Designing an antibody against ribosomal protein uS8

An arginine on a loop of bacterial uS8, a protein of the small ribosomal subunit, marks a site that also takes in a helix and neighbouring strands. The binder is an antibody Fv. Nothing here is measured: every structure and outcome comes from computational prediction.

Target sequence: MTKAKLGTVNFPVGDFLIKIKNASMATKKEVETRPTKQSVAISEVLKKEGFLESYKIEDGILKVRLAFRSKKPVLLGLKIVSTPGLRIYFDIKGIEKKRSPSIYLINSSRGVITSKKAIKDRIGGEIIAEVW

Starting design: VH: QVQLVESGGGVVQPGRSLRLSCAASGFTISGEFMHWVRQTTGKGLEWVAIILSRPVKTYYADSVKGRLTISRDNSKNTLYLQMNSLRVEDTALYYCARADDDSDTIIDAFAIWGQGTMVTVSS VL: DIQMTQSPSTLSASVGDRVTITCRASQSVSNYLAWYQQKPGKAPNLLIYKASNLQSGVPSRFSGSGSGTEFTLTISSLQPDDFATYYCQQNARWSTFGQGTRVEIK

Here is the predicted structure of the unmutated complex.
Amino acid sequence: MTKAKLGTVNFPVGDFLIKIKNASMATKKEVETRPTKQSVAISEVLKKEGFLESYKIEDGILKVRLAFRSKKPVLLGLKIVSTPGLRIYFDIKGIEKKRSPSIYLINSSRGVITSKKAIKDRIGGEIIAEVW
Amino acid sequence: QVQLVESGGGVVQPGRSLRLSCAASGFTISGEFMHWVRQTTGKGLEWVAIILSRPVKTYYADSVKGRLTISRDNSKNTLYLQMNSLRVEDTALYYCARADDDSDTIIDAFAIWGQGTMVTVSS
Amino acid sequence: DIQMTQSPSTLSASVGDRVTITCRASQSVSNYLAWYQQKPGKAPNLLIYKASNLQSGVPSRFSGSGSGTEFTLTISSLQPDDFATYYCQQNARWSTFGQGTRVEIK
């Protein structure tokens, strides 16, 4: 199951998030990927939260610029929470119990939102990733 | 059932404007990436424009940039194409279209099409 | 801009024939290719997506193959309902369509 969970399942959201994580760790400013509904939605949320400077779609390709402050990336870490082989879902009470300065990205019925917005709007969903 | 119905086509002179509409039923247009595609007998099918749902952003083929504008009215569940400074080469049957419900990319195969509305630009 | 070239432009065939239509891309589009059928006065109807996946409701006599720059649509045994024009479409970099292949009754 571990091999099938990691190596044989198409996981575009995870691939995108790993590219962002790797770019941050390498102090690389730009990432390019094929745009998907979730990658664009995640990019918008990350931009609003200050982790990305900008994103655009050019020639049908999603181009993302990471935000930097004093020559250091604003995004310090990223942990994928749900994977194709293990989906982690929370209702509102589960999300409210999180005690972390991190931001969680939630795949909800209303799109990708932050844990703060999920609590405010009282919407549960799948936890995609933790970002700090 | 899921349906798209275009309207607003007609015969106009070069340099004039026209607004096309695409009424959607059976789904909520604000939740989908919606496209315009046009077809001529000479050049066949040509993708024209897309409007994204979350966030709302628009992108265009180079042939129409600055002249055609895609938009939508969520309260009317209707997609629009505002066509300005029309040229003879804009003569085409205009379709609105979207991908299947389970598509994961913004440009994908179009499973759902309207019947088209004809725009003729001639002197 | 990725150009898509179909061959042949017109094909005459009889009911029962095996029909093959080829689509060539000017640069690699991986497997991001679709096939459509269009009858006069109707919108295009999606047959194949991602090069080889049959759209729901499409008869199994239709099949797609290829990747990169060369793609093929095959109709294993042509039926009366299959006389139509067929288009390929790439969606790797925005979207472009082939010029079409008209399949006519012999």

The prefixes H: and L: mark the binder's heavy and light chains, and residues without a prefix belong to the target. Numbering runs sequentially along each chain and follows no antibody scheme. Each trial is compared with the baseline, the best design so far.

Trial 1. Problem: H:Gly31 in CDR-H1 has no steady contact with the target, while H:Ile107 in CDR-H3 hydrogen-bonds through its backbone to Arg34. What does H:G31E + H:I107L do? Solution: The pair is predicted to bind much more tightly and becomes the baseline. H:Leu107 keeps the hydrogen bond and also packs against Arg34, Pro35 and Gly60, while H:Glu31 makes no steady contact. Elsewhere, H:Pro55 gains packing on Val40, and H:Glu32 loses its salt bridge to Lys37. Leucine, which branches farther from the backbone, may fit this surface better, but neither change is tested alone.

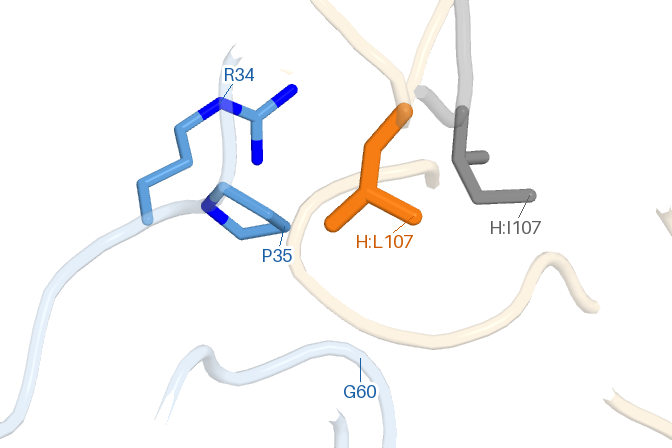
H:I107L beside Arg34, Pro35 and Gly60, with the old side chain in gray, the new one in orange and target residues in blue. The close-ups each come from a single predicted structure, whose polar contacts are dashed; the discussion ignores those that don't recur across predictions.

Trial 2. Problem: H:Thr105 in CDR-H3 only grazes Pro35 and Thr36. How does H:T105E fare? Solution: It is predicted to be neutral, so the baseline stands. The glutamate forms a salt bridge with Arg34, but the cost of shedding water and fixing a flexible side chain may cancel the attraction.

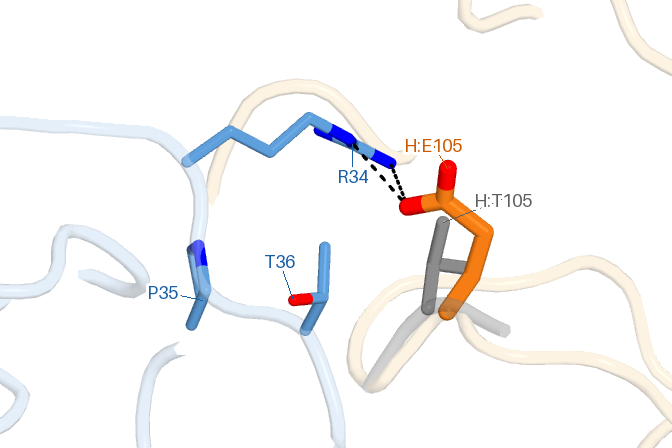
H:T105E with Arg34, Pro35 and Thr36.

Trial 3. Problem: H:Asp104 in CDR-H3 shares a backbone-to-backbone hydrogen bond with Lys37, and L:Ala92 in CDR-L3 lightly brushes Arg34, Gly60 and Ile61. What follows from H:D104E + L:A92P? Solution: The pair ranks far lower and is dropped. The binder can no longer be placed reliably on the target. Proline may distort CDR-L3, or the longer acid may unsettle CDR-H3; this trial cannot separate the two.

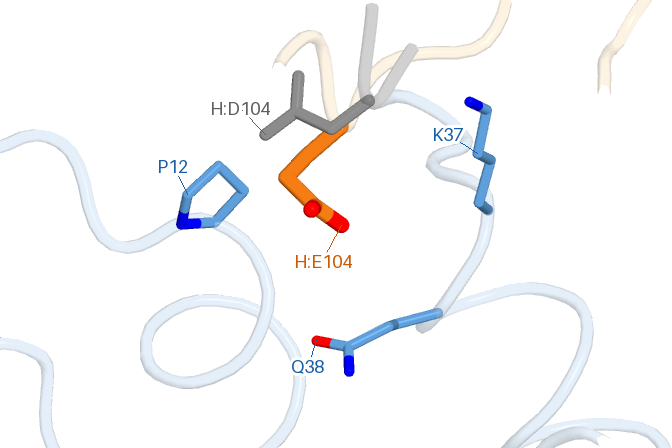
H:D104E with Pro12, Lys37 and Gln38.

Trial 4. Problem: H:Ile106 in CDR-H3 lies against Pro35, Thr36 and Val40. What is the effect of H:I106N? Solution: It is expected to hurt badly and is not kept. No dependable binding arrangement emerges. Asparagine is similar in size, but its polar amide probably finds too few partners on this largely nonpolar patch.

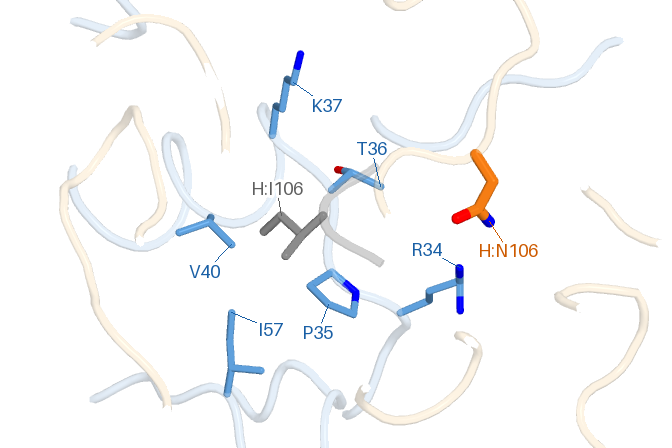
H:I106N laid onto the earlier design's pose, with Pro35, Thr36, Val40 and nearby target residues.

Trial 5. Problem: H:Leu107 packs against Arg34, Pro35 and Gly60, and its backbone hydrogen-bonds to Arg34. How does H:L107P compare? Solution: Proline is predicted to be strongly deleterious, and leucine stays. The modelled complex is too uncertain to yield contacts. Proline's ring restricts the backbone and lacks leucine's reach, so it plausibly disturbs both the hydrogen bond and the packing.

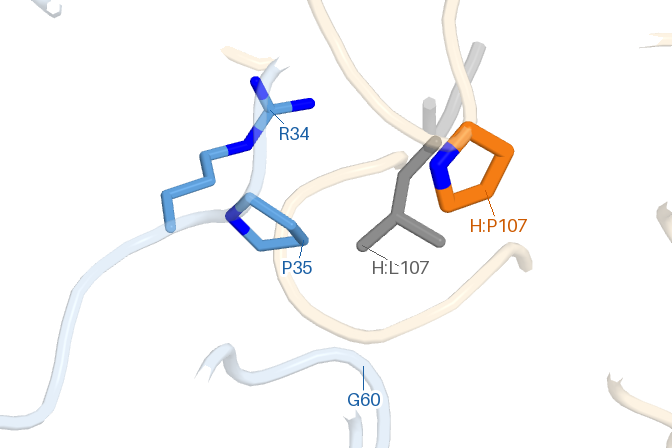
H:L107P with Arg34, Pro35 and Gly60.

Trial 6. Problem: L:Trp94 in CDR-L3 covers Ile57, Asp59 and Gly60. What happens with L:W94V? Solution: The variant ranks far lower, with no trustworthy placement on the target, and is set aside. Valine is hydrophobic too, but is probably too small to replace a broad ring spanning the strand and the adjoining loop.

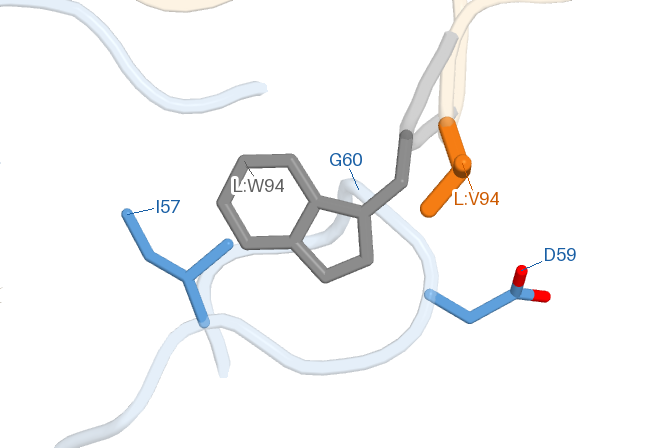
L:W94V with Ile57, Asp59 and Gly60.

Trial 7. Problem: H:Tyr59 in CDR-H2 rests on Ile57, a strand residue. Does H:Y59H alter the picture? Solution: The variant is predicted to bind more weakly, so tyrosine remains. Histidine still packs on Ile57, H:Glu32 regains its salt bridge to Lys37, and H:Ile106 adds a backbone hydrogen bond with Pro35. These gains do not explain the decline; a smaller, more polar ring may simply be a poorer partner for isoleucine.

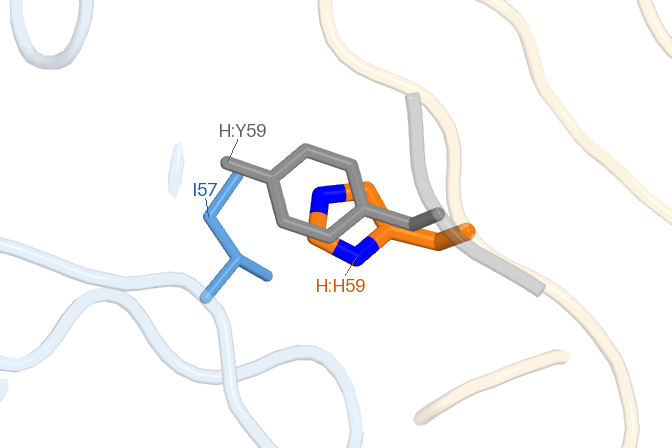
H:Y59H with Ile57.

Trial 8. Problem: H:Asp104 meets Lys37 backbone to backbone. What does H:D104M do by itself? Solution: It is expected to hurt and is not carried forward. The backbone bond survives and the H:Glu32 salt bridge to Lys37 returns, so the contacts offer no explanation. Aspartate's short side chain may help shape the loop. That would also fit trial 3, although the accompanying proline clouds that result.

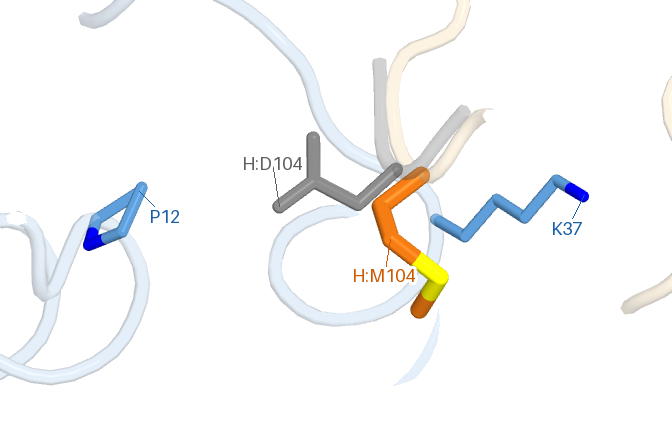
H:D104M with Pro12 and Lys37.

Trial 9. Problem: L:Tyr32 in CDR-L1 packs against Arg34. What is the outcome of L:Y32R? Solution: Predicted binding is much weaker, and the baseline holds. The new arginine still touches Arg34 but brings a positive charge close to it. H:Leu107 loses its packing and backbone hydrogen bond to Arg34, and L:Asn91 loses its own backbone bond to that residue, although H:Glu32 recovers its bridge to Lys37. Repulsion probably displaces Arg34 from its partners, whereas an aromatic ring sits comfortably against its flat, charged end.

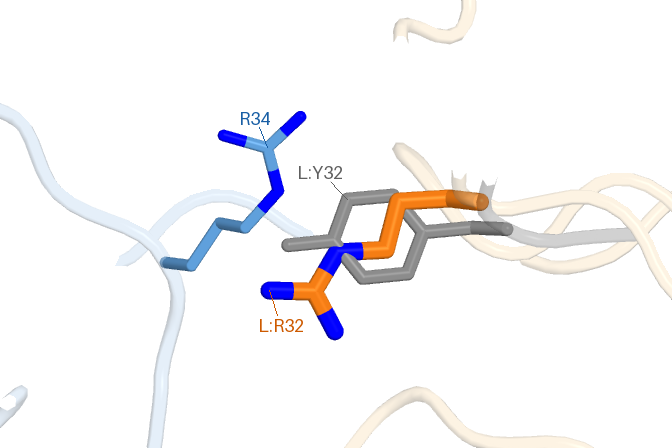
L:Y32R with Arg34.

Trial 10. Problem: H:Arg54 in CDR-H2 leans on Arg110. L:Arg93 in CDR-L3 packs on Asp59 and Ile61 and forms a salt bridge with Asp59. How does H:R54V + L:R93Q fare? Solution: Together they are predicted to be deleterious, and neither is kept. H:Val54 only skims Ala41, and L:Gln93 retains just the Ile61 contact. H:Asp62 now lies close to the like-charged Asp59. Leaving that target acid without its positive partner is a plausible cause, though valine may contribute.

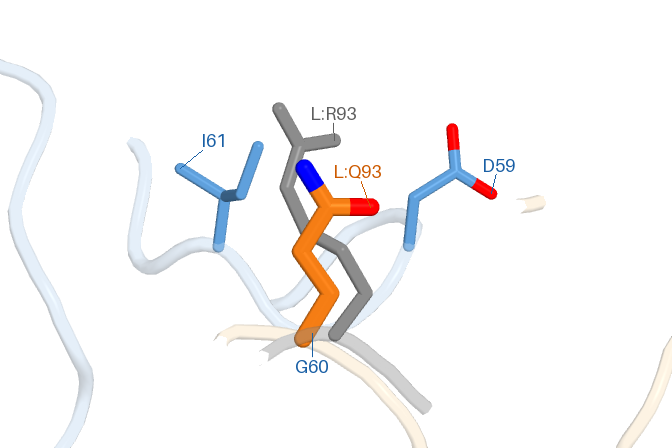
L:R93Q with Asp59, Gly60 and Ile61.

Trial 11. Problem: H:Tyr59 lays its ring on Ile57. What comes of H:Y59R? Solution: It ranks far lower and is discarded, with no credible docked arrangement. A flexible, charged side chain is probably ill suited to covering isoleucine. Together with the milder loss for histidine, this suggests a preference for a large, mostly nonpolar ring.

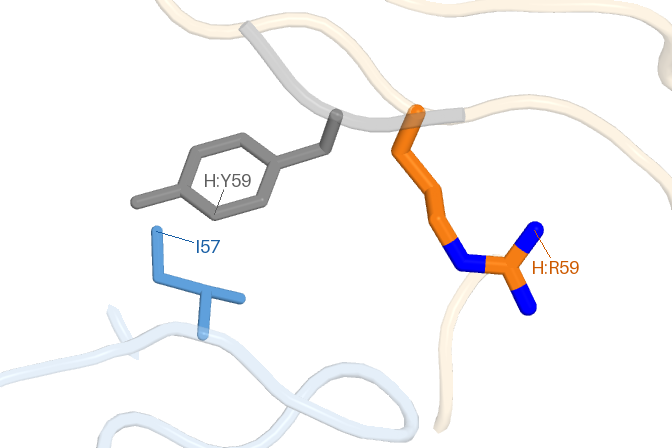
H:Y59R with Ile57.

Trial 12. Problem: H:Arg54 packs against Arg110, in a separate loop of the target. What does H:R54Q do alone? Solution: The change is predicted to be neutral, leaving the baseline as it is. Glutamine gives up Arg110 and makes only glancing contact with Lys37 and Ala41. The contact between the arginines therefore seems dispensable. This points toward L:R93Q as the cause in trial 10, without proving it, since valine and glutamine may behave differently.

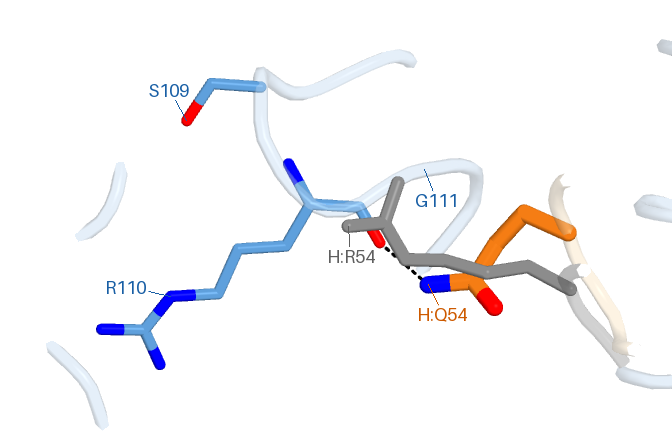
H:R54Q with Ser109, Arg110 and Gly111.

Trial 13. Problem: H:Ile106 sits on Pro35, Thr36 and Val40. What is the effect of H:I106V? Solution: Valine is expected to help, and this design becomes the baseline. It keeps the packing on Pro35 and Thr36, gives up Val40, and gains a backbone-to-backbone hydrogen bond with Pro35. The shorter side chain may let the loop settle closer while staying nonpolar, unlike the asparagine of trial 4.

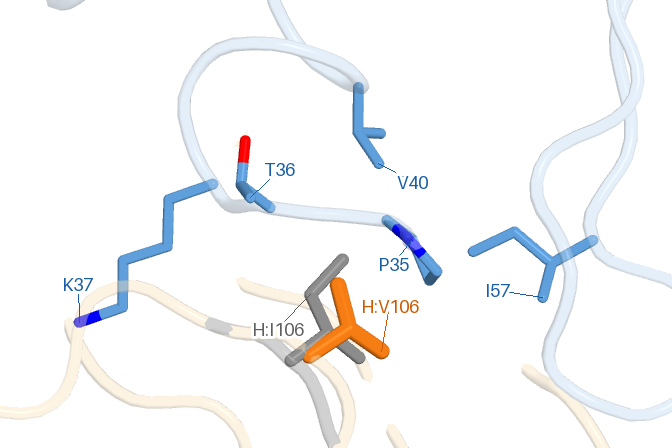
H:I106V with Pro35, Thr36, Val40 and nearby target residues.

Trial 14. Problem: H:Thr105, now beside H:Val106, still has only faint contact with Pro35 and Thr36. How does H:T105E fare in this setting? Solution: It ranks about level with the baseline and is not adopted. The glutamate packs on Arg34 and forms a salt bridge with it, and the framework residue L:Asp1 is no longer close to the like-charged Asp59. However, H:Leu107 loses its packing on Arg34 and Pro35, so gains and losses may balance.

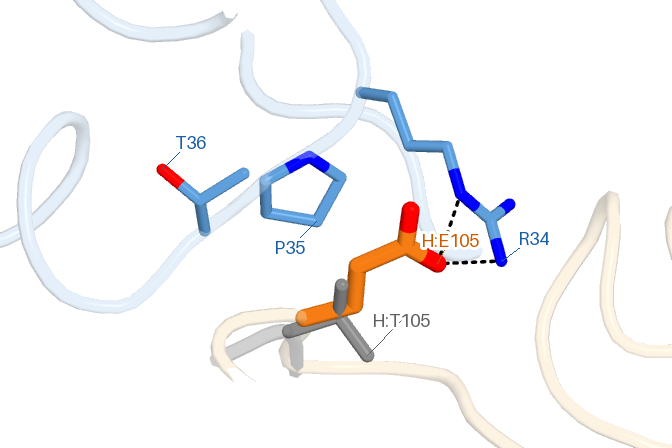
H:T105E with Arg34, Pro35 and Thr36.

Trial 15. Problem: H:Lys57 in CDR-H2 packs against Tyr55, a strand residue. What does H:K57L do? Solution: The variant is predicted to bind more tightly and becomes the baseline. Leucine keeps the Tyr55 contact, and H:Leu52 gains packing on Val40. Lysine probably contributes mainly its carbon chain here, and leucine offers a similar surface without a charge to accommodate.

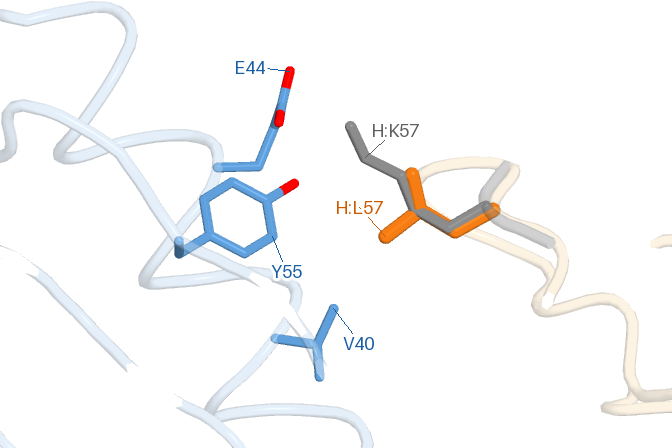
H:K57L with Val40, Glu44 and Tyr55.

The best design overall carries H:G31E + H:K57L + H:I106V + H:I107L. It ranks far higher than the start, and its interface is predicted with confidence.

Final design: VH: QVQLVESGGGVVQPGRSLRLSCAASGFTISEEFMHWVRQTTGKGLEWVAIILSRPVLTYYADSVKGRLTISRDNSKNTLYLQMNSLRVEDTALYYCARADDDSDTVLDAFAIWGQGTMVTVSS VL: DIQMTQSPSTLSASVGDRVTITCRASQSVSNYLAWYQQKPGKAPNLLIYKASNLQSGVPSRFSGSGSGTEFTLTISSLQPDDFATYYCQQNARWSTFGQGTRVEIK

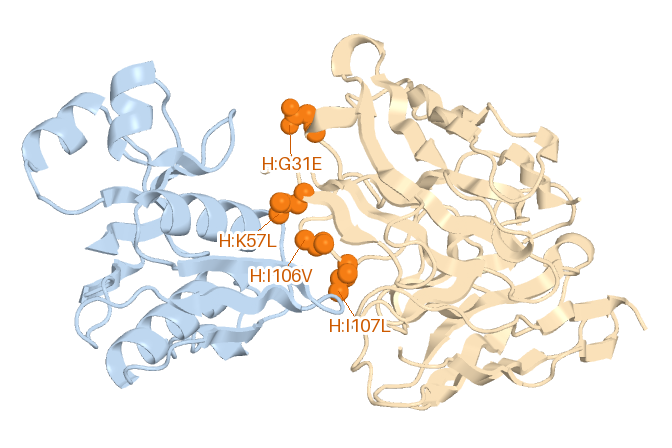
The whole final complex, with the target in pale blue, the binder in pale orange and the side chains that differ from the start as orange spheres.

The predictions favor a binder that surrounds Arg34 and follows the loop from there to Lys37. That means an aromatic ring at L:32, a small nonpolar side chain at H:106, aspartate at H:104, and backbone hydrogen bonds from CDR-H3 and CDR-L3. Leucine is favored at H:107, although its gain comes paired with H:G31E. Along the strand, the predictions favor leucine at H:57 against Tyr55, and large rings at H:59 and L:94 over Ile57. Asp59 appears to want a positive partner at L:93.

The predictions disfavor a positive charge at L:32, proline at H:107, a polar amide at H:106, and smaller or charged replacements for the large rings. H:54 tolerates glutamine, and an added salt bridge from H:105 brings no net gain. In these models, well-fitted packing and backbone pairing appear to matter more than extra charge pairs.